The binder covers a largely hydrophobic helix on its target, along with neighboring loops and a rim of charged side chains. The target is DNA polymerase III subunit beta from Sphingomonadales, possibly a single domain of it, and the binder is an 81-residue minibinder.

Target sequence: MDTQTVISRLRKNKRQLRAAGLREISLFGSTATGKQSDTSDVDLAVRLDDVANLDLFRFAALTEKVRHLLGTPVDIVVEPARNPRIQEQINRDRLRVF

Starting binder: QSLEKFSKEEFRLVFKALAAKYLGEKVPPEEREEVINLLERLIKSKMFYKFLDNNGFASSDPKGKIYIEAIKELIEEIKKQ

The two are predicted to dock like this:
Amino acid sequence: MDTQTVISRLRKNKRQLRAAGLREISLFGSTATGKQSDTSDVDLAVRLDDVANLDLFRFAALTEKVRHLLGTPVDIVVEPARNPRIQEQINRDRLRVF
Amino acid sequence: QSLEKFSKEEFRLVFKALAAKYLGEKVPPEEREEVINLLERLIKSKMFYKFLDNNGFASSDPKGKIYIEAIKELIEEIKKQ
Repeated sequence: MDTQTVISRLRKNKRQLRAAGLREISLFGSTATGKQSDTSDVDLAVRLDDVANLDLFRFAALTEKVRHLLGTPVDIVVEPARNPRIQEQINRDRLRVF
Repeated sequence: QSLEKFSKEEFRLVFKALAAKYLGEKVPPEEREEVINLLERLIKSKMFYKFLDNNGFASSDPKGKIYIEAIKELIEEIKKQ
């Protein structure tokens, strides 16, 4: 999926996403650098309003909500990432959406 | 994940089932057998524990046990649908 299409769809749904607890959303990885293939997942880094209330089931529901809004598979990383290599990739590639 | 124990589509089915549980929705009948098998594989997978840890759910703590128990309960719930 084209980078600007992803940004546009996420911004159009900012209120709904904020209400679901997503304070910040950034692209990273191939979609952020414009190197995506037709089969690439969209990599998203997010910051949540209250990460202490996140559980696996809510995370899955957030992932499915974003996948539905974009119409394409997504991989969500909640920042700060525990794996420092992933956090370094995010910091390097980041395109902040909101 | 670190070791392709689940395909992208299998992961999608897992996440869809977890989301349905959160939303109070039922797994579609045609998906139930496969979802049960995937969830049973998931709770036995080192990839699942690594996934939980990478996303801050487990933090090398009893939360991993809580999620394993919750997945087992979900499996039983789907079998009764």

All structures and binding effects here come from computation, not from measurement at the bench. Each design adds mutations to the working design, the best one so far. Both chains start with a Phe57, so the two need keeping apart.

## Design 1

The K21L+F57M variant's predicted affinity for the target drops sharply. In the starting binder, Lys21 rests against target Phe57, while binder Phe57 reaches from a loop to target Leu54, Asp55, Leu56 and Phe59. The variant cannot be placed reliably, so its new contacts are unknown.

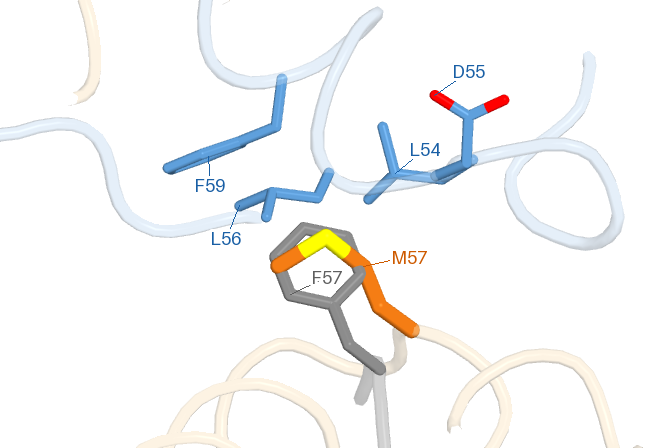
F57M beside target Leu54, Asp55, Leu56 and Phe59, with the old side chain gray, the new one orange and target residues blue. In every panel, a dashed line is a polar contact in that particular model; some don't hold up in repeat predictions, and the text doesn't count them.

## Design 2

As a variant of the working design, K21L+Y22F is predicted to be a much weaker binder. It removes a charge and a hydroxyl where the binder's first helix meets target Phe57, Arg58 and Ala61, and no dependable complex emerges. K21L recurs from Design 1, making it a suspect, though it is not isolated.

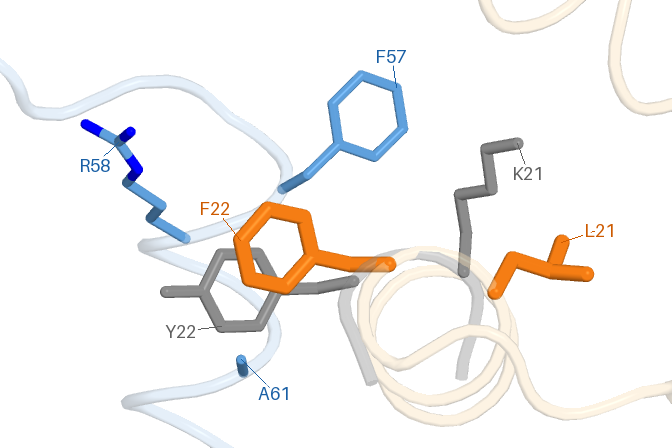
Y22F and K21L near target Phe57, Arg58 and Ala61.

## Design 3

Put simply, K8T+A19E makes the modelled binder stick far less tightly. Binder position 8 trades a salt bridge with target Asp41 and a hydrogen bond to the Thr39 backbone for contact with Pro73. Binder Glu19, like the alanine it replaces, lies against target Ala61 and Glu64, but probably repels the latter.

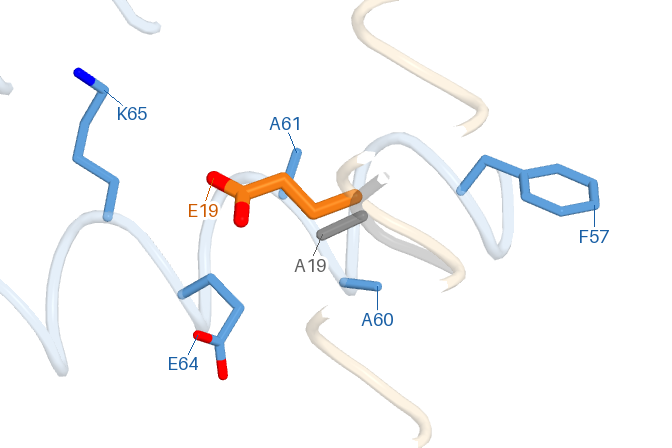
A19E among target Ala60, Ala61, Glu64 and Lys65.

## Design 4

The K8H+D53E variant's computed affinity is roughly maintained. Binder His8 loses the links to target Thr39 and Asp41, and binder Glu53 keeps a backbone hydrogen bond to target Arg82 without the salt bridge. These rim charge pairs appear dispensable. The starting binder remains the working design.

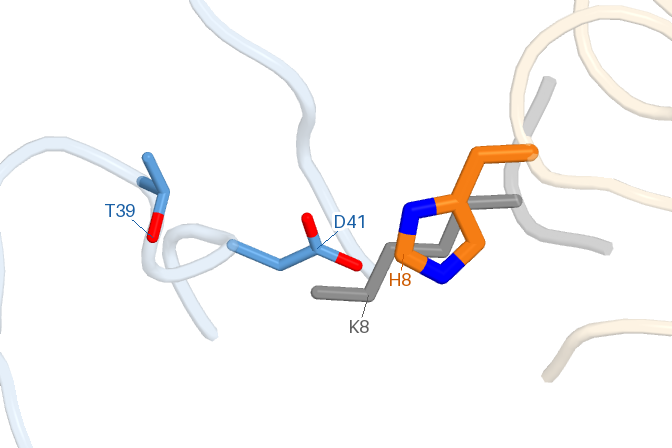
K8H beside target Thr39 and Asp41.

## Design 5

F51W+S59K is predicted to be about as effective a binder as the working design, and is not kept. Binder Trp51 covers target Leu56 and Phe59 as phenylalanine does, suggesting room for a larger ring. Binder position 59 makes no lasting contact as serine or lysine.

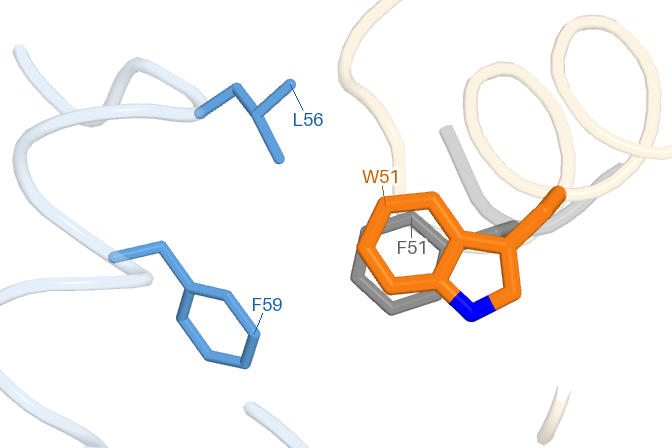
F51W beside target Leu56 and Phe59.

## Design 6

F48Y+F57Q greatly loosens the binder's predicted hold. Binder Tyr48 leaves target Leu56, and Gln57 only grazes target Leu54, Asp55 and Arg82. Target Leu56 gains binder Ile71 but loses Leu52 and its hydrogen bond with Tyr67. More polar side chains seem to suit this hydrophobic cluster poorly.

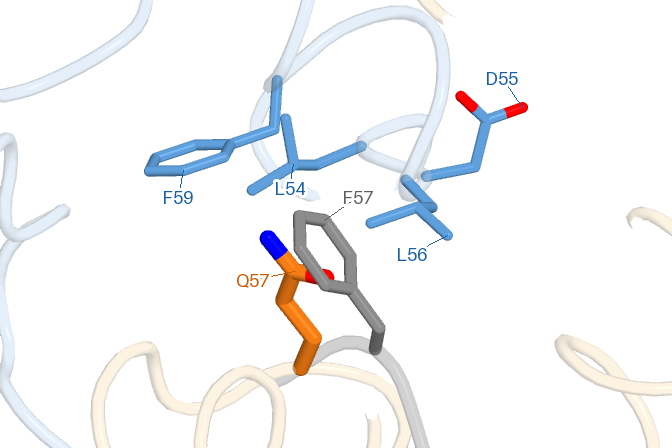
F57Q with target Leu54, Asp55, Leu56 and Phe59.

## Design 7

The R12K+A19P variant's expected affinity falls steeply. Beforehand, binder Arg12 lies against target Arg67, and binder Ala19 against target Ala61 and Glu64. The variant has no trustworthy placement, but proline, which lacks a backbone hydrogen-bond donor, may distort the first helix.

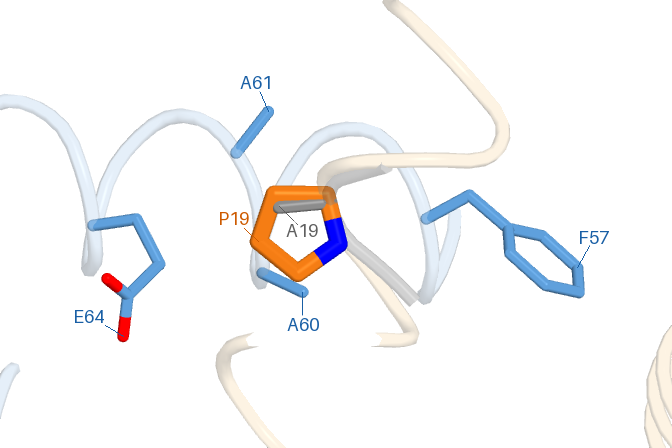
A19P laid onto the earlier design's pose, near target Ala60, Ala61 and Glu64.

## Design 8

Relative to the working design, L18K+F57N is a far weaker binder in the prediction. Binder Leu18 ordinarily nestles against target Leu56, Phe57 and Ala60, and binder Phe57 also covers target Leu56. The new arrangement is uncertain, though burying a charge and an amide there would likely be costly.

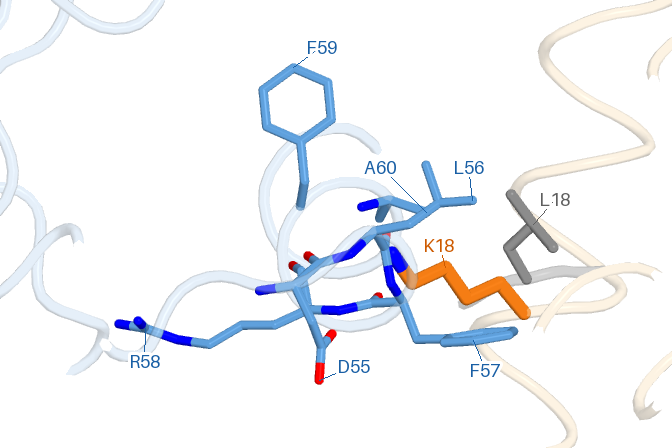
L18K laid onto the earlier design's pose, near target Leu56, Phe57 and Ala60.

## Design 9

Y22E+Y67G leaves the modelled binder sticking about as before, and is not adopted. Binder Glu22 retains contact with target Phe57, Arg58 and Ala61 and adds a salt bridge to Arg58, although it nears the like-charged Asp55. Binder Gly67 gives up tyrosine's packing and its hydrogen bond to the target Leu56 backbone, merely brushing target Phe57. Gains and losses may cancel.

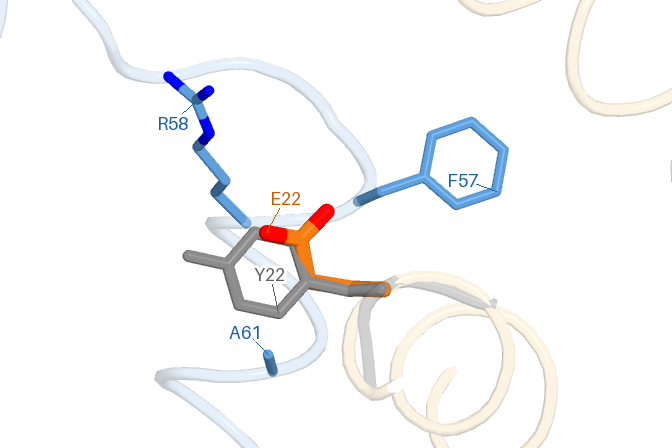
Y22E beside target Phe57, Arg58 and Ala61.

## Design 10

The K16A+F57L variant's predicted affinity increases, and it becomes the working design. Binder Leu57 keeps the ring's contacts with target Leu54, Asp55, Leu56 and Phe59, and binder Asn55 now reaches target Phe59. Binder position 16 only skims target Glu64, before and after. The smaller leucine may let the loop settle, but either mutation could be responsible.

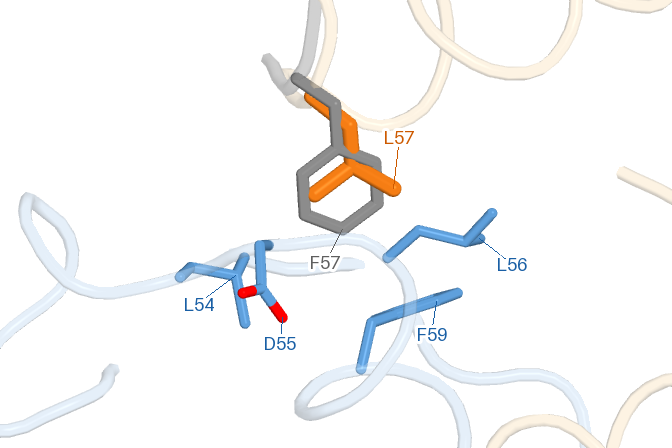
F57L with target Leu54, Asp55, Leu56 and Phe59.

## Design 11

As a variant of the working design, F11V+Y67Q is predicted to be a stronger binder, and both mutations are carried forward. Binder Gln67 preserves contact with target Asp55 and the hydrogen bond to the Leu56 backbone, while binder Ile71 takes its place against target Phe57. Binder Phe51 also picks up target Leu56. Binder position 11 has no stable target contact either way, so any contribution is probably indirect.

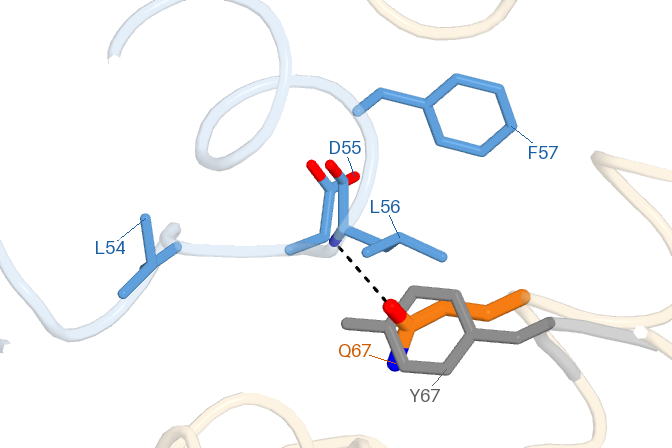
Y67Q near target Asp55, Leu56 and Phe57.

## Design 12

Put simply, R12Q+A70V is expected to make the binder stick less tightly. Binder Gln12 touches target Arg67 without arginine's like charge, and Val70 meets target Phe57 as alanine does. Binder Phe51 slips off target Leu56, but the contacts do not clearly explain the decline.

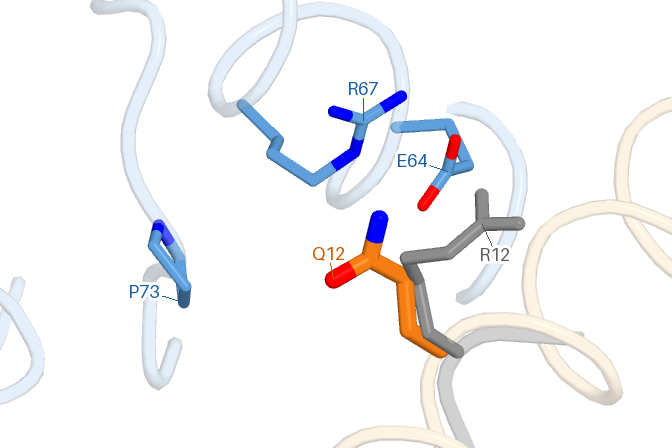
R12Q near target Glu64, Arg67 and Pro73.

## Design 13

The F15I+L57I variant's computed affinity decreases. Binder Ile15 still touches target Ala60 and Thr63 but no longer reaches Leu56 and Phe59, whereas binder Ile57 keeps leucine's partners. Binder Ile71 also shifts from target Phe57 to Leu56. Losing the ring's reach is a plausible cause, though not an isolated one.

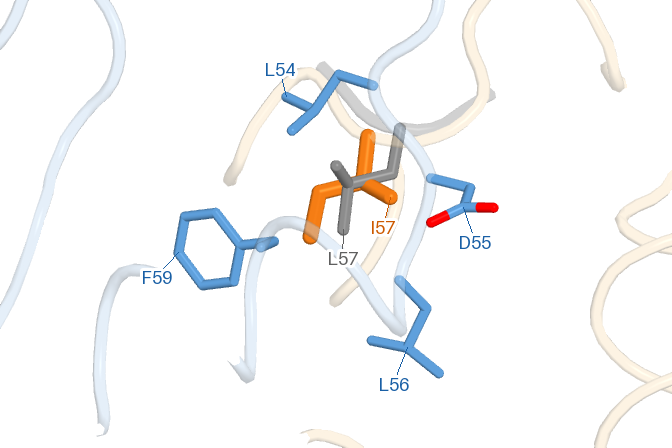
L57I with target Leu54, Asp55, Leu56 and Phe59.

## Design 14

K8R+S59D is modelled as a binder on a par with the working design, which stays unchanged. Binder Arg8 keeps the salt bridge to target Asp41 and adds a hydrogen bond to the Thr39 backbone. Binder Asp59 turns a glancing contact with target Arg82 into a salt bridge. Competition from water may leave such pairs little net benefit.

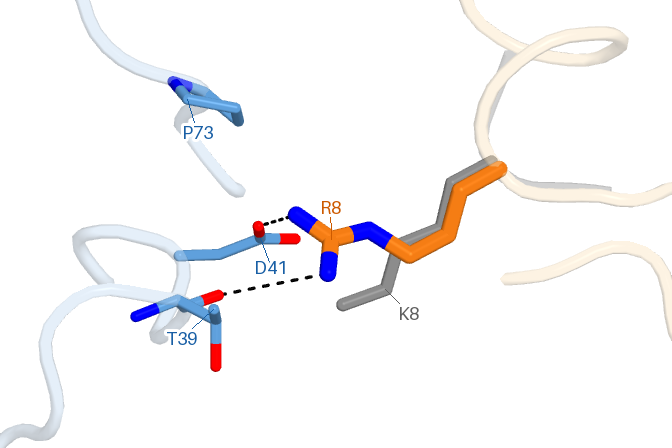
K8R beside target Thr39, Asp41 and Pro73.

## Design 15

L18M+G56L makes the binder cling less tightly in the prediction. Binder Met18 keeps leucine's contacts with target Leu56, Phe57 and Ala60, and binder position 56 still hardly meets target Leu54 and Arg82. Elsewhere, binder Phe51 and Leu52 leave target Leu56 as Ile71 moves in, a rearrangement that may account for the loss.

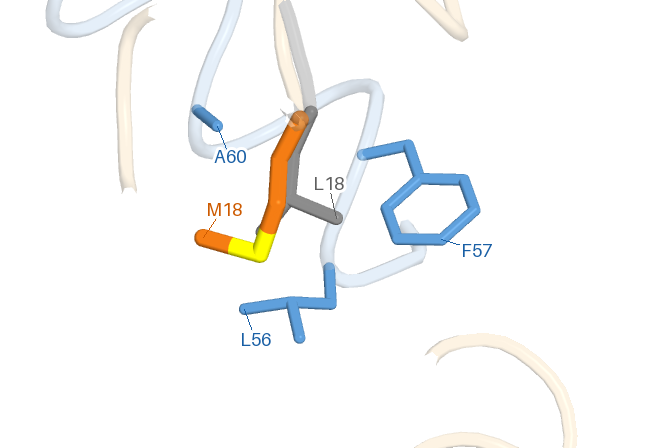
L18M beside target Leu56, Phe57 and Ala60.

## Design 16

The K8N+L52W variant's predicted affinity decreases greatly. Binder Asn8 loses the salt bridge to target Asp41, Trp52 loses leucine's contact with target Leu56, and Ile71 leaves target Phe57. Since Design 4 tolerates losing that salt bridge, the bulky tryptophan is the likelier cause.

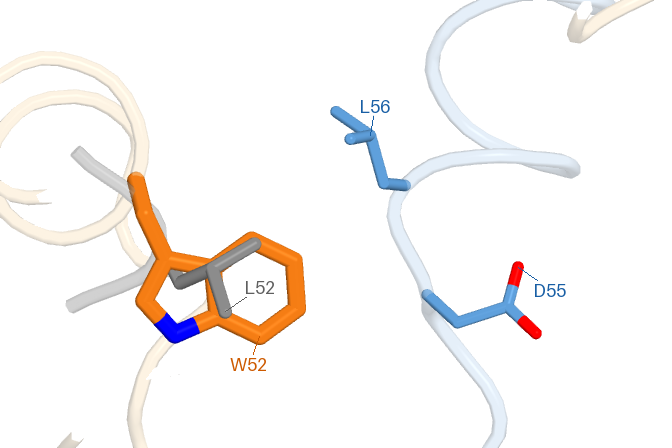
L52W near target Asp55 and Leu56.

## The resulting binder

Design 11 is the best overall. It carries F11V+K16A+F57L+Y67Q and is predicted to bind far better than the start, with a confidently modelled interface.

Final sequence: QSLEKFSKEEVRLVFAALAAKYLGEKVPPEEREEVINLLERLIKSKMFYKFLDNNGLASSDPKGKIQIEAIKELIEEIKKQ

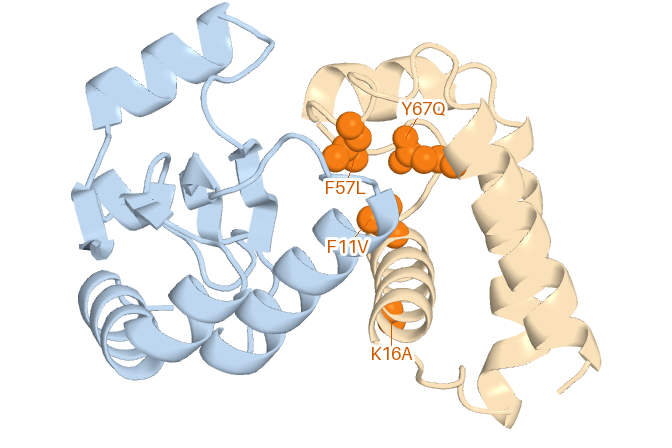
The final complex, with the target pale blue, the binder pale orange and side chains that differ from the start as orange spheres.

The predictions favor close-fitting hydrophobic cover for target Leu56, Phe57 and Phe59. Binder Phe15, Leu18, Phe48, Phe51, Leu52 and Leu57 surround target Leu56, while Leu18, Lys21, Tyr22, Ala70 and Ile71 enclose target Phe57. The favored combination has an aromatic ring at binder position 15, a small alanine at 19, leucines at 18, 52 and 57, and a glutamine at 67 that hydrogen-bonds to the target backbone. Salt bridges to target Asp41 and Arg82 appear optional.

Because the mutations come in pairs, rules for single positions remain inferences. The predictions argue against charged or polar side chains at binder positions 18 and 57, proline or glutamate at 19, leucine at 21, and a bulky ring at 52.